# Mutating a nanobody against an archaeal UPF0235 protein

The target is DWC01_06630, a small archaeal protein of the UPF0235 family. The binder, a nanobody, sits across two of its helices and some neighboring loops, a site that mixes hydrophobic and charged side chains.

Target sequence: MDLGRCLTSTLDGAVVLDVEVQPGSTRQGVTGYNKWRSRLCVAVRVEAKQGQANQALVHVLAAQFGIKVAQIEVSTGHRSKQKSLRITASTHTELLERMRVLVEAVQ

Starting nanobody: QLQLVESGGGLVQAGGSLRLSCTASGSPTLMGWFRQGPGKEREFVAVITKSGRATYYVDSVKGRFTISRDNAKNTLYLQMNSLKSEDTAVYYCAAMNLDSPDSFWYWGKGTRVTVSS

Predicted structure:
Amino acid sequence: MDLGRCLTSTLDGAVVLDVEVQPGSTRQGVTGYNKWRSRLCVAVRVEAKQGQANQALVHVLAAQFGIKVAQIEVSTGHRSKQKSLRITASTHTELLERMRVLVEAVQ
Amino acid sequence: QLQLVESGGGLVQAGGSLRLSCTASGSPTLMGWFRQGPGKEREFVAVITKSGRATYYVDSVKGRFTISRDNAKNTLYLQMNSLKSEDTAVYYCAAMNLDSPDSFWYWGKGTRVTVSS
């Protein structure tokens, strides 16, 4: 399992997480991992309208990772299904372990 | 609606052990423990998948706490060893059904753990 390929540590102590977002879904949350694109797959119920999908994505990932909404934000790809999130107050190892749990639970 | 009932909290001396239990009204895909210490925000402690093959612990409890679940009894456990005063908190059982359309944590009412020196 190469989940670590979607995580990048920054020099200032944050972690960047690469995701692939499916808006307009009947599901909300982590749905799997795309090993070809090295992206965590995340579904949100809201349609792909400016700002709504990004807000839903941040809220659901904060919930599933067990962190605060203030600790996670979209850093790139605001208008794309392929987005990156900047996560503070969590280490690369902590997030990797949480992702393993979430991906295992949905398979 | 999923219901969670914790038990096993109490007063314990530093260095001691305590085992928390949580009975669920169903069989959620993900279960875990959070805690809230005095004057602090609720923090993640440990989580376990339904299969039991994947677990995660916050660094401050690694090697001291063990999460487990018994799916036949729909019961989650937290074995807490080598307790420290900083482990004093209300411990909340939490669960999430990742295969449902909603992705919310269901919460128990909490069980208080006090670690005295």

Residues are numbered sequentially along each chain, without an antibody numbering scheme. At the start, binder Val47, Thr49 and Ala54 gather around target Val101, while binder Glu41, Arg53 and Asp102 form salt bridges with target Lys68, Glu104 and Arg45, respectively.

Each mutant is made from, and compared with, the best design so far, called the incumbent. Every structure here, and every gain, loss or tie, is computed rather than measured.

Mutant 1. Thr55Ile with Pro101Ile is predicted to be neutral. Binder position 55 only grazes the target with either side chain, and position 101 trades a backbone hydrogen bond to target Arg45 for a glancing contact. That bond appears dispensable, and neither mutation is kept.

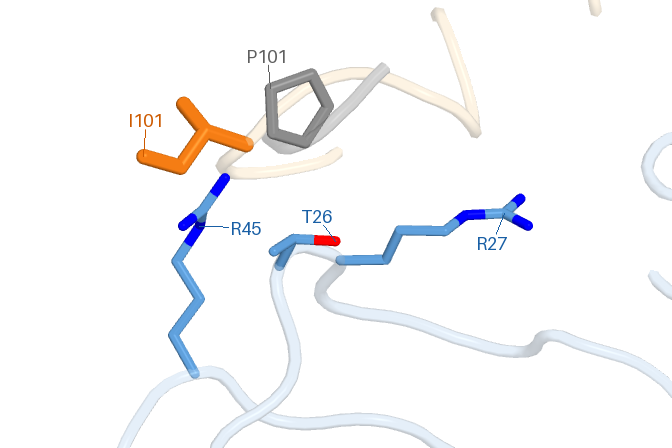
Pro101Ile near target Thr26, Arg27 and Arg45, with the old side chain gray, the new one orange and target residues blue. Throughout, dashed lines are the polar contacts of just the one model drawn; the text goes by what most predictions agree on, which may be fewer bonds.

Mutant 2. Leu98Met is predicted to boost binding and becomes the incumbent. Methionine keeps leucine's contacts with target Gln64, Leu102 and Val106, reaches Ala105, and hydrogen-bonds through its backbone to Arg27. Binder Phe44 also settles against target Phe65 and Gly66. A flexible, unbranched side chain may fit this largely hydrophobic patch more comfortably.

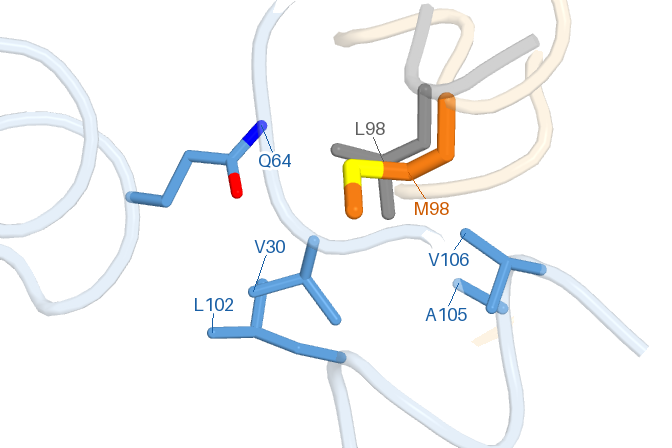
Leu98Met among target Val30, Gln64, Leu102, Ala105 and Val106.

Mutant 3. Ser51Arg leaves predicted affinity about level and is set aside. Serine's hydrogen bond to target Glu104 gives way to one from arginine to the backbone of target Gln107. The backbone of binder Ala54 picks up Glu104, so the exchanges may cancel.

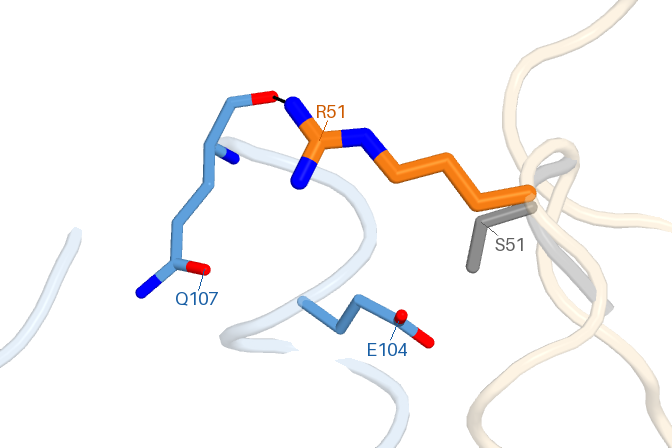
Ser51Arg beside target Glu104 and Gln107.

Mutant 4. With Met98Phe and Ser103Tyr, predicted affinity falls. Phenylalanine retains only target Ala105 and Val106 among methionine's partners. Tyrosine lies against target His59 and Val60, giving up serine's hydrogen bonds to Gln64 and the Gln28 backbone. Binder Tyr56 also loses its hydrogen bond to target Arg98. Either mutation could be responsible, and both are dropped.

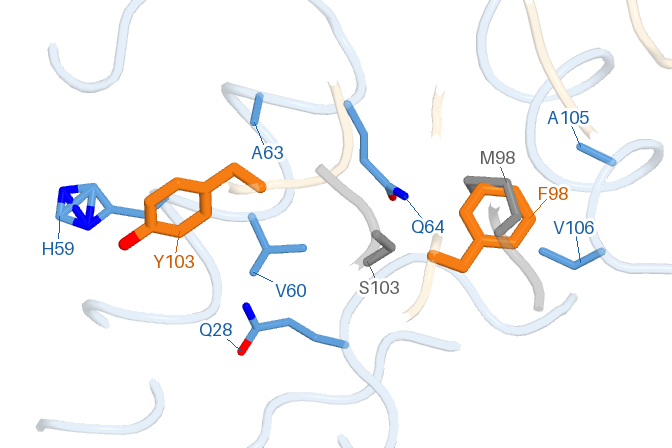
Met98Phe and Ser103Tyr with target Gln28, His59, Val60, Gln64, Ala105 and Val106.

Mutant 5. Asp102Gln is computed to make little difference, so the incumbent stands. The salt bridge to target Arg45 disappears, and glutamine finds no lasting partner. Charge pairs often contribute little when water competes for them, which may apply here.

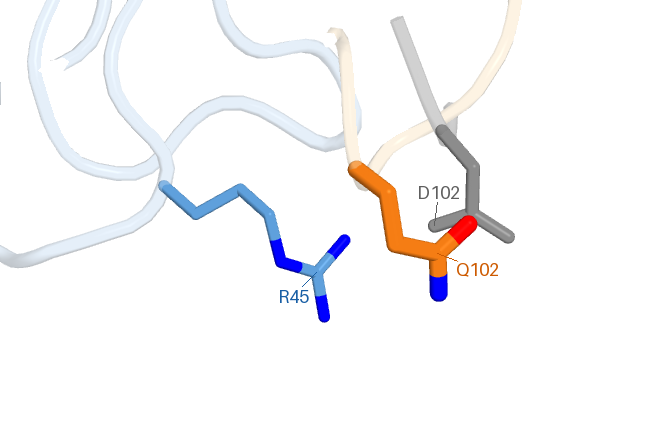
Asp102Gln and target Arg45.

Mutant 6. Tyr56Lys is predicted to be strongly deleterious and is discarded. Tyrosine rests against target Glu97 and Arg98 and hydrogen-bonds to the latter. With lysine, the nanobody cannot be placed reliably, so its new contacts are unknown. Losing the ring and bringing a positive charge near Arg98 are both plausible costs.

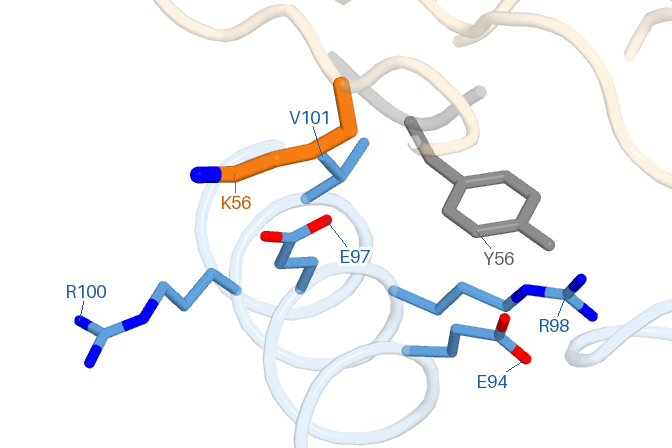
Tyr56Lys with target Glu94, Glu97, Arg98, Arg100 and Val101.

Mutant 7. The Tyr56Arg mutant is predicted to bind far more weakly, and tyrosine stays. Again, no trustworthy arrangement of the complex emerges. Arginine can stack and donate hydrogen bonds as tyrosine does, so the positive charge it shares with lysine becomes the likelier problem.

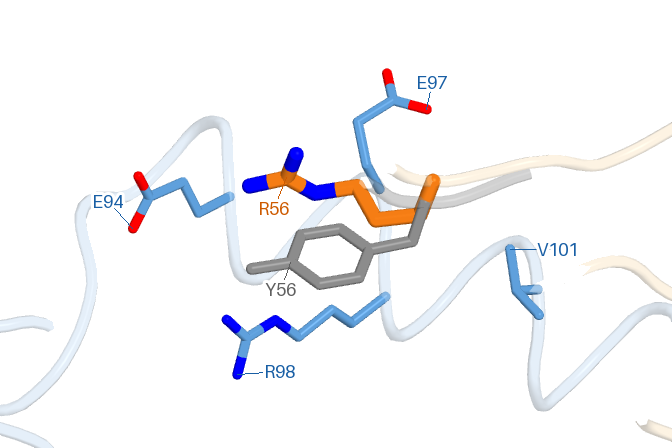
Tyr56Arg with target Glu94, Glu97, Arg98 and Val101.

Mutant 8. Ser103Thr with Trp105Ala is computed to be highly unfavorable and is not kept. In the incumbent, serine hydrogen-bonds to target Gln28 and Gln64, and tryptophan to the backbone of target Ala63. The mutant's placement is too uncertain to read. Removing a large ring could be costly, but threonine's added branch may also matter.

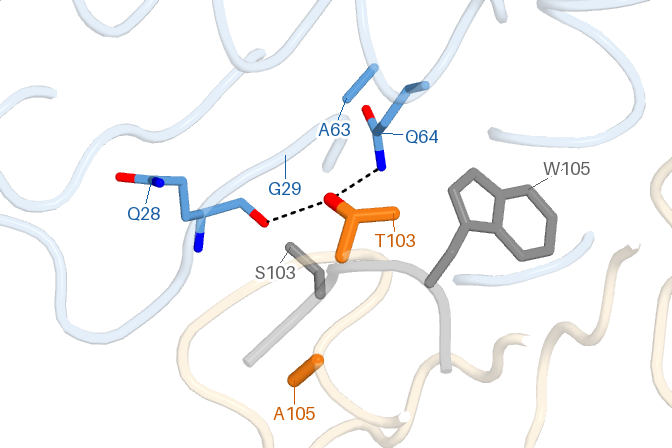
Ser103Thr and Trp105Ala near target Gln28, Gly29, Ala63 and Gln64.

Mutant 9. Thr49Ile is predicted to be neutral, leaving the incumbent in place. Isoleucine covers the same target residues, Val101, Glu104 and Ala105, but cannot make threonine's hydrogen bond to Glu104. Binder Ser51 loses its bond there too, and Phe44 leaves target Phe65 and Gly66. Fit seems to matter more than the hydroxyl.

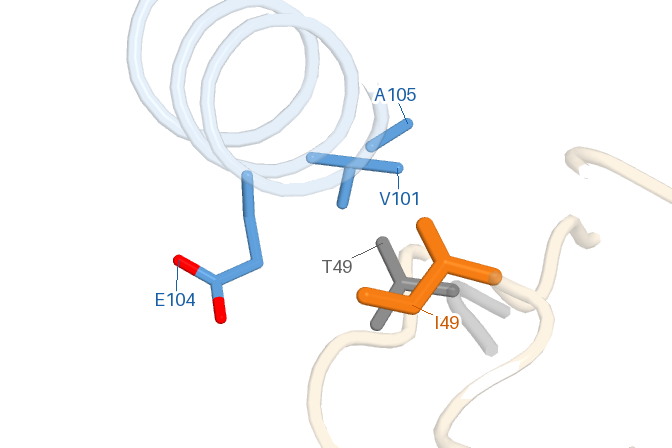
Thr49Ile beside target Val101, Glu104 and Ala105.

Mutant 10. With Ser103Ala, predicted affinity rises, and the mutation joins Met98 in the incumbent. Serine's side-chain hydrogen bonds to target Gln28 and Gln64 are replaced by one from alanine's backbone to Gln64. The contacts alone do not explain the gain. Perhaps the hydroxyl never repays the cost of shedding its water.

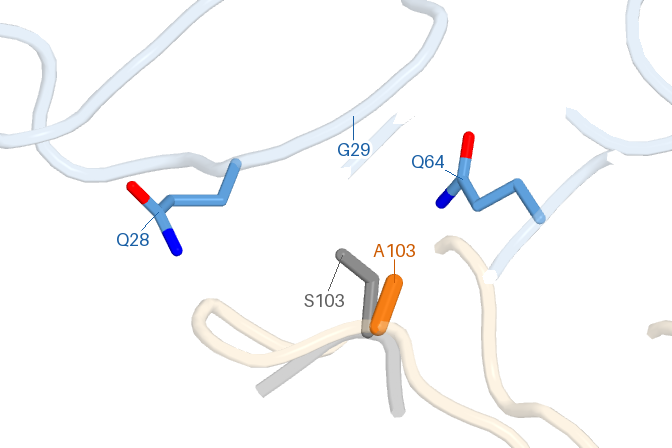
Ser103Ala near target Gln28, Gly29 and Gln64.

Mutant 11. Met98Trp with Phe104Thr is predicted to diminish binding sharply and is rejected. Tryptophan touches target Arg27, Gln64, Ala105 and Val106, but loses Leu102 and the backbone hydrogen bond to Arg27. Where phenylalanine covers target Val60 and Ala63, threonine merely brushes Ala63. Both positions give up hydrophobic partners, and their effects cannot be separated.

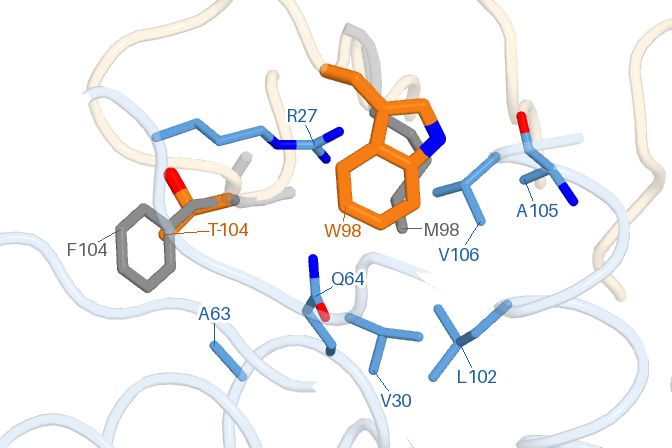
Met98Trp and Phe104Thr with target Arg27, Ala63, Gln64, Leu102, Ala105 and Val106.

Mutant 12. Thr49Lys is computed to be unfavorable, so threonine remains. Lysine abandons target Val101, Glu104 and Ala105 for a hydrogen bond to the Gln107 backbone. The nanobody shifts, taking its Glu41 from the salt bridge with target Lys68 to the like-charged Glu94. A long, charged side chain apparently cannot sit where threonine and isoleucine do.

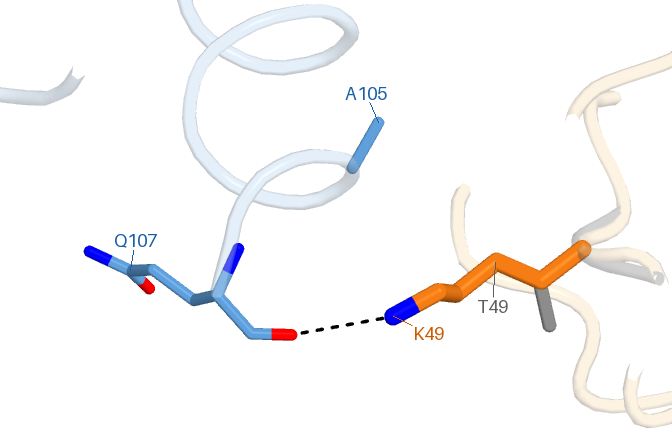
Thr49Lys near target Ala105 and Gln107, with the old binder overlaid on the new pose.

Mutant 13. Pro101Glu has little effect on predicted affinity and is not adopted. A hydrogen bond between the binder's backbone and that of target Gln28 is swapped for a backbone bond to target Arg45. With proline, isoleucine and glutamate faring alike, this side chain seems unimportant.

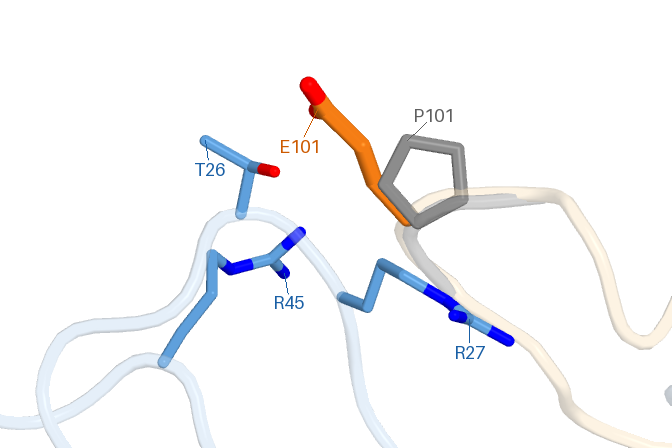
Pro101Glu near target Thr26, Arg27 and Arg45.

Mutant 14. The Ala103His mutant is predicted to bind more weakly, and alanine is retained. Histidine presses against target Gln28 and Gly29 and hydrogen-bonds to the Gln28 backbone. However, the bond to target Gln64 goes, and binder Phe104 loses target Ala63. Extra bulk here may unsettle the neighboring contacts.

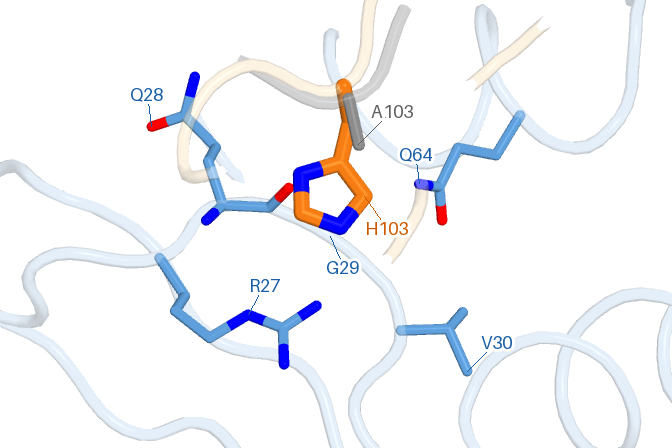
Ala103His with target Arg27, Gln28, Gly29, Val30 and Gln64.

Mutant 15. Tyr56Glu with Asp99Tyr is predicted to be beneficial, and both enter the incumbent. Glutamate stays against target Glu97 and Arg98, forming a salt bridge with the arginine despite the nearby negative charge. At binder position 99, aspartate hardly reaches target Arg27, whereas tyrosine lies against Arg27 and Val106 and hydrogen-bonds to the Val106 backbone. Other contacts come and go, and neither mutation can be credited alone.

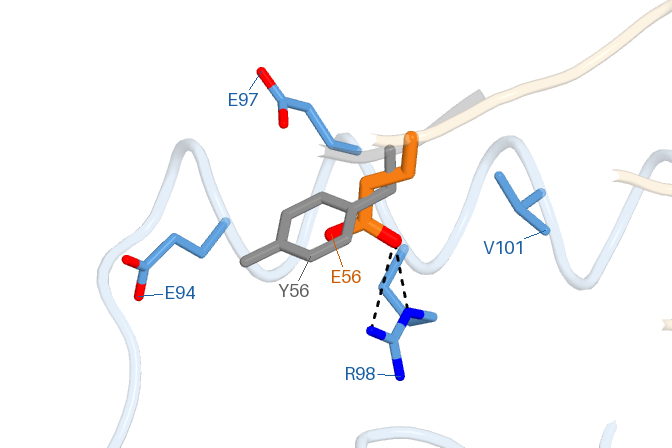
Tyr56Glu with target Glu94, Glu97, Arg98 and Val101.

Mutant 16. Met98Leu, a return to the starting residue, is predicted to be deleterious. Both side chains touch target Leu102 and Val106, and leucine even adds Gln64, so the contacts do not account for the loss. Methionine stays, now favored over leucine in two backgrounds.

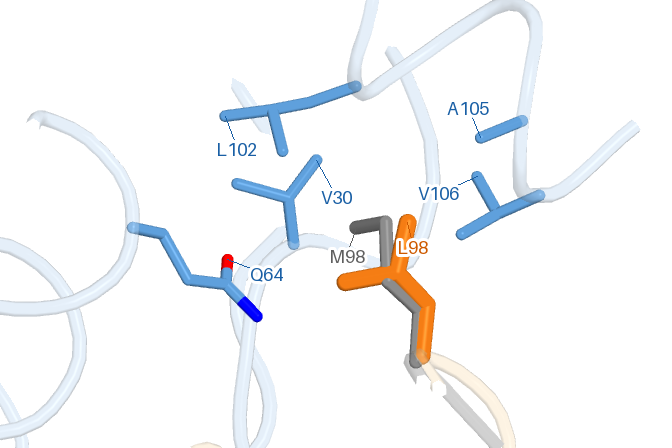
Met98Leu among target Val30, Gln64, Leu102, Ala105 and Val106.

Mutant 17. Lys50Arg is computed to be neutral and is not carried forward. Neither side chain has a stable target partner, and the charge is conserved. Binder Ala103 loses contact with target Gln28 at no evident cost.

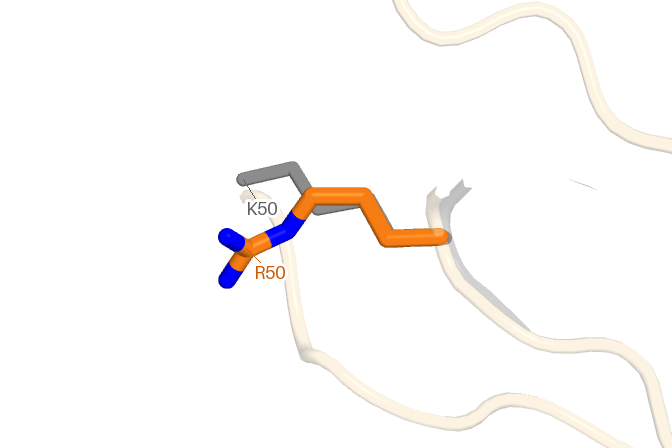
Lys50Arg, with no target residue near enough to draw.

The best design overall is mutant 15, which carries Tyr56Glu, Leu98Met, Asp99Tyr and Ser103Ala. It is predicted to bind far more tightly than the starting nanobody, although confidence in its modelled interface is only moderate.

Final nanobody: QLQLVESGGGLVQAGGSLRLSCTASGSPTLMGWFRQGPGKEREFVAVITKSGRATEYVDSVKGRFTISRDNAKNTLYLQMNSLKSEDTAVYYCAAMNMYSPDAFWYWGKGTRVTVSS

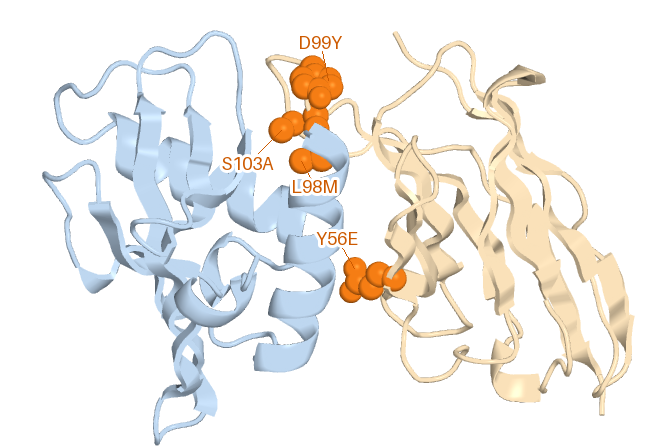
The whole final complex, with the target pale blue, the binder pale orange and side chains that differ from the start as orange spheres.

The predictions favor a binder that covers the hydrophobic face of the target's last helix. Binder position 49 suits a compact threonine or isoleucine against target Val101 and Ala105, and position 98 does best with methionine against target Leu102 and Val106. Binder position 56, facing target Arg98, accepts tyrosine, while glutamate there is favored together with tyrosine at 99.

Near target Gln64, binder position 103 does best with a small alanine. The binder's Phe104 and Trp105 look worth preserving, though each is changed only alongside another mutation. The predictions argue against positive charge at 56, lysine at 49 and bulk at 103, and more tentatively against aromatic rings at 98.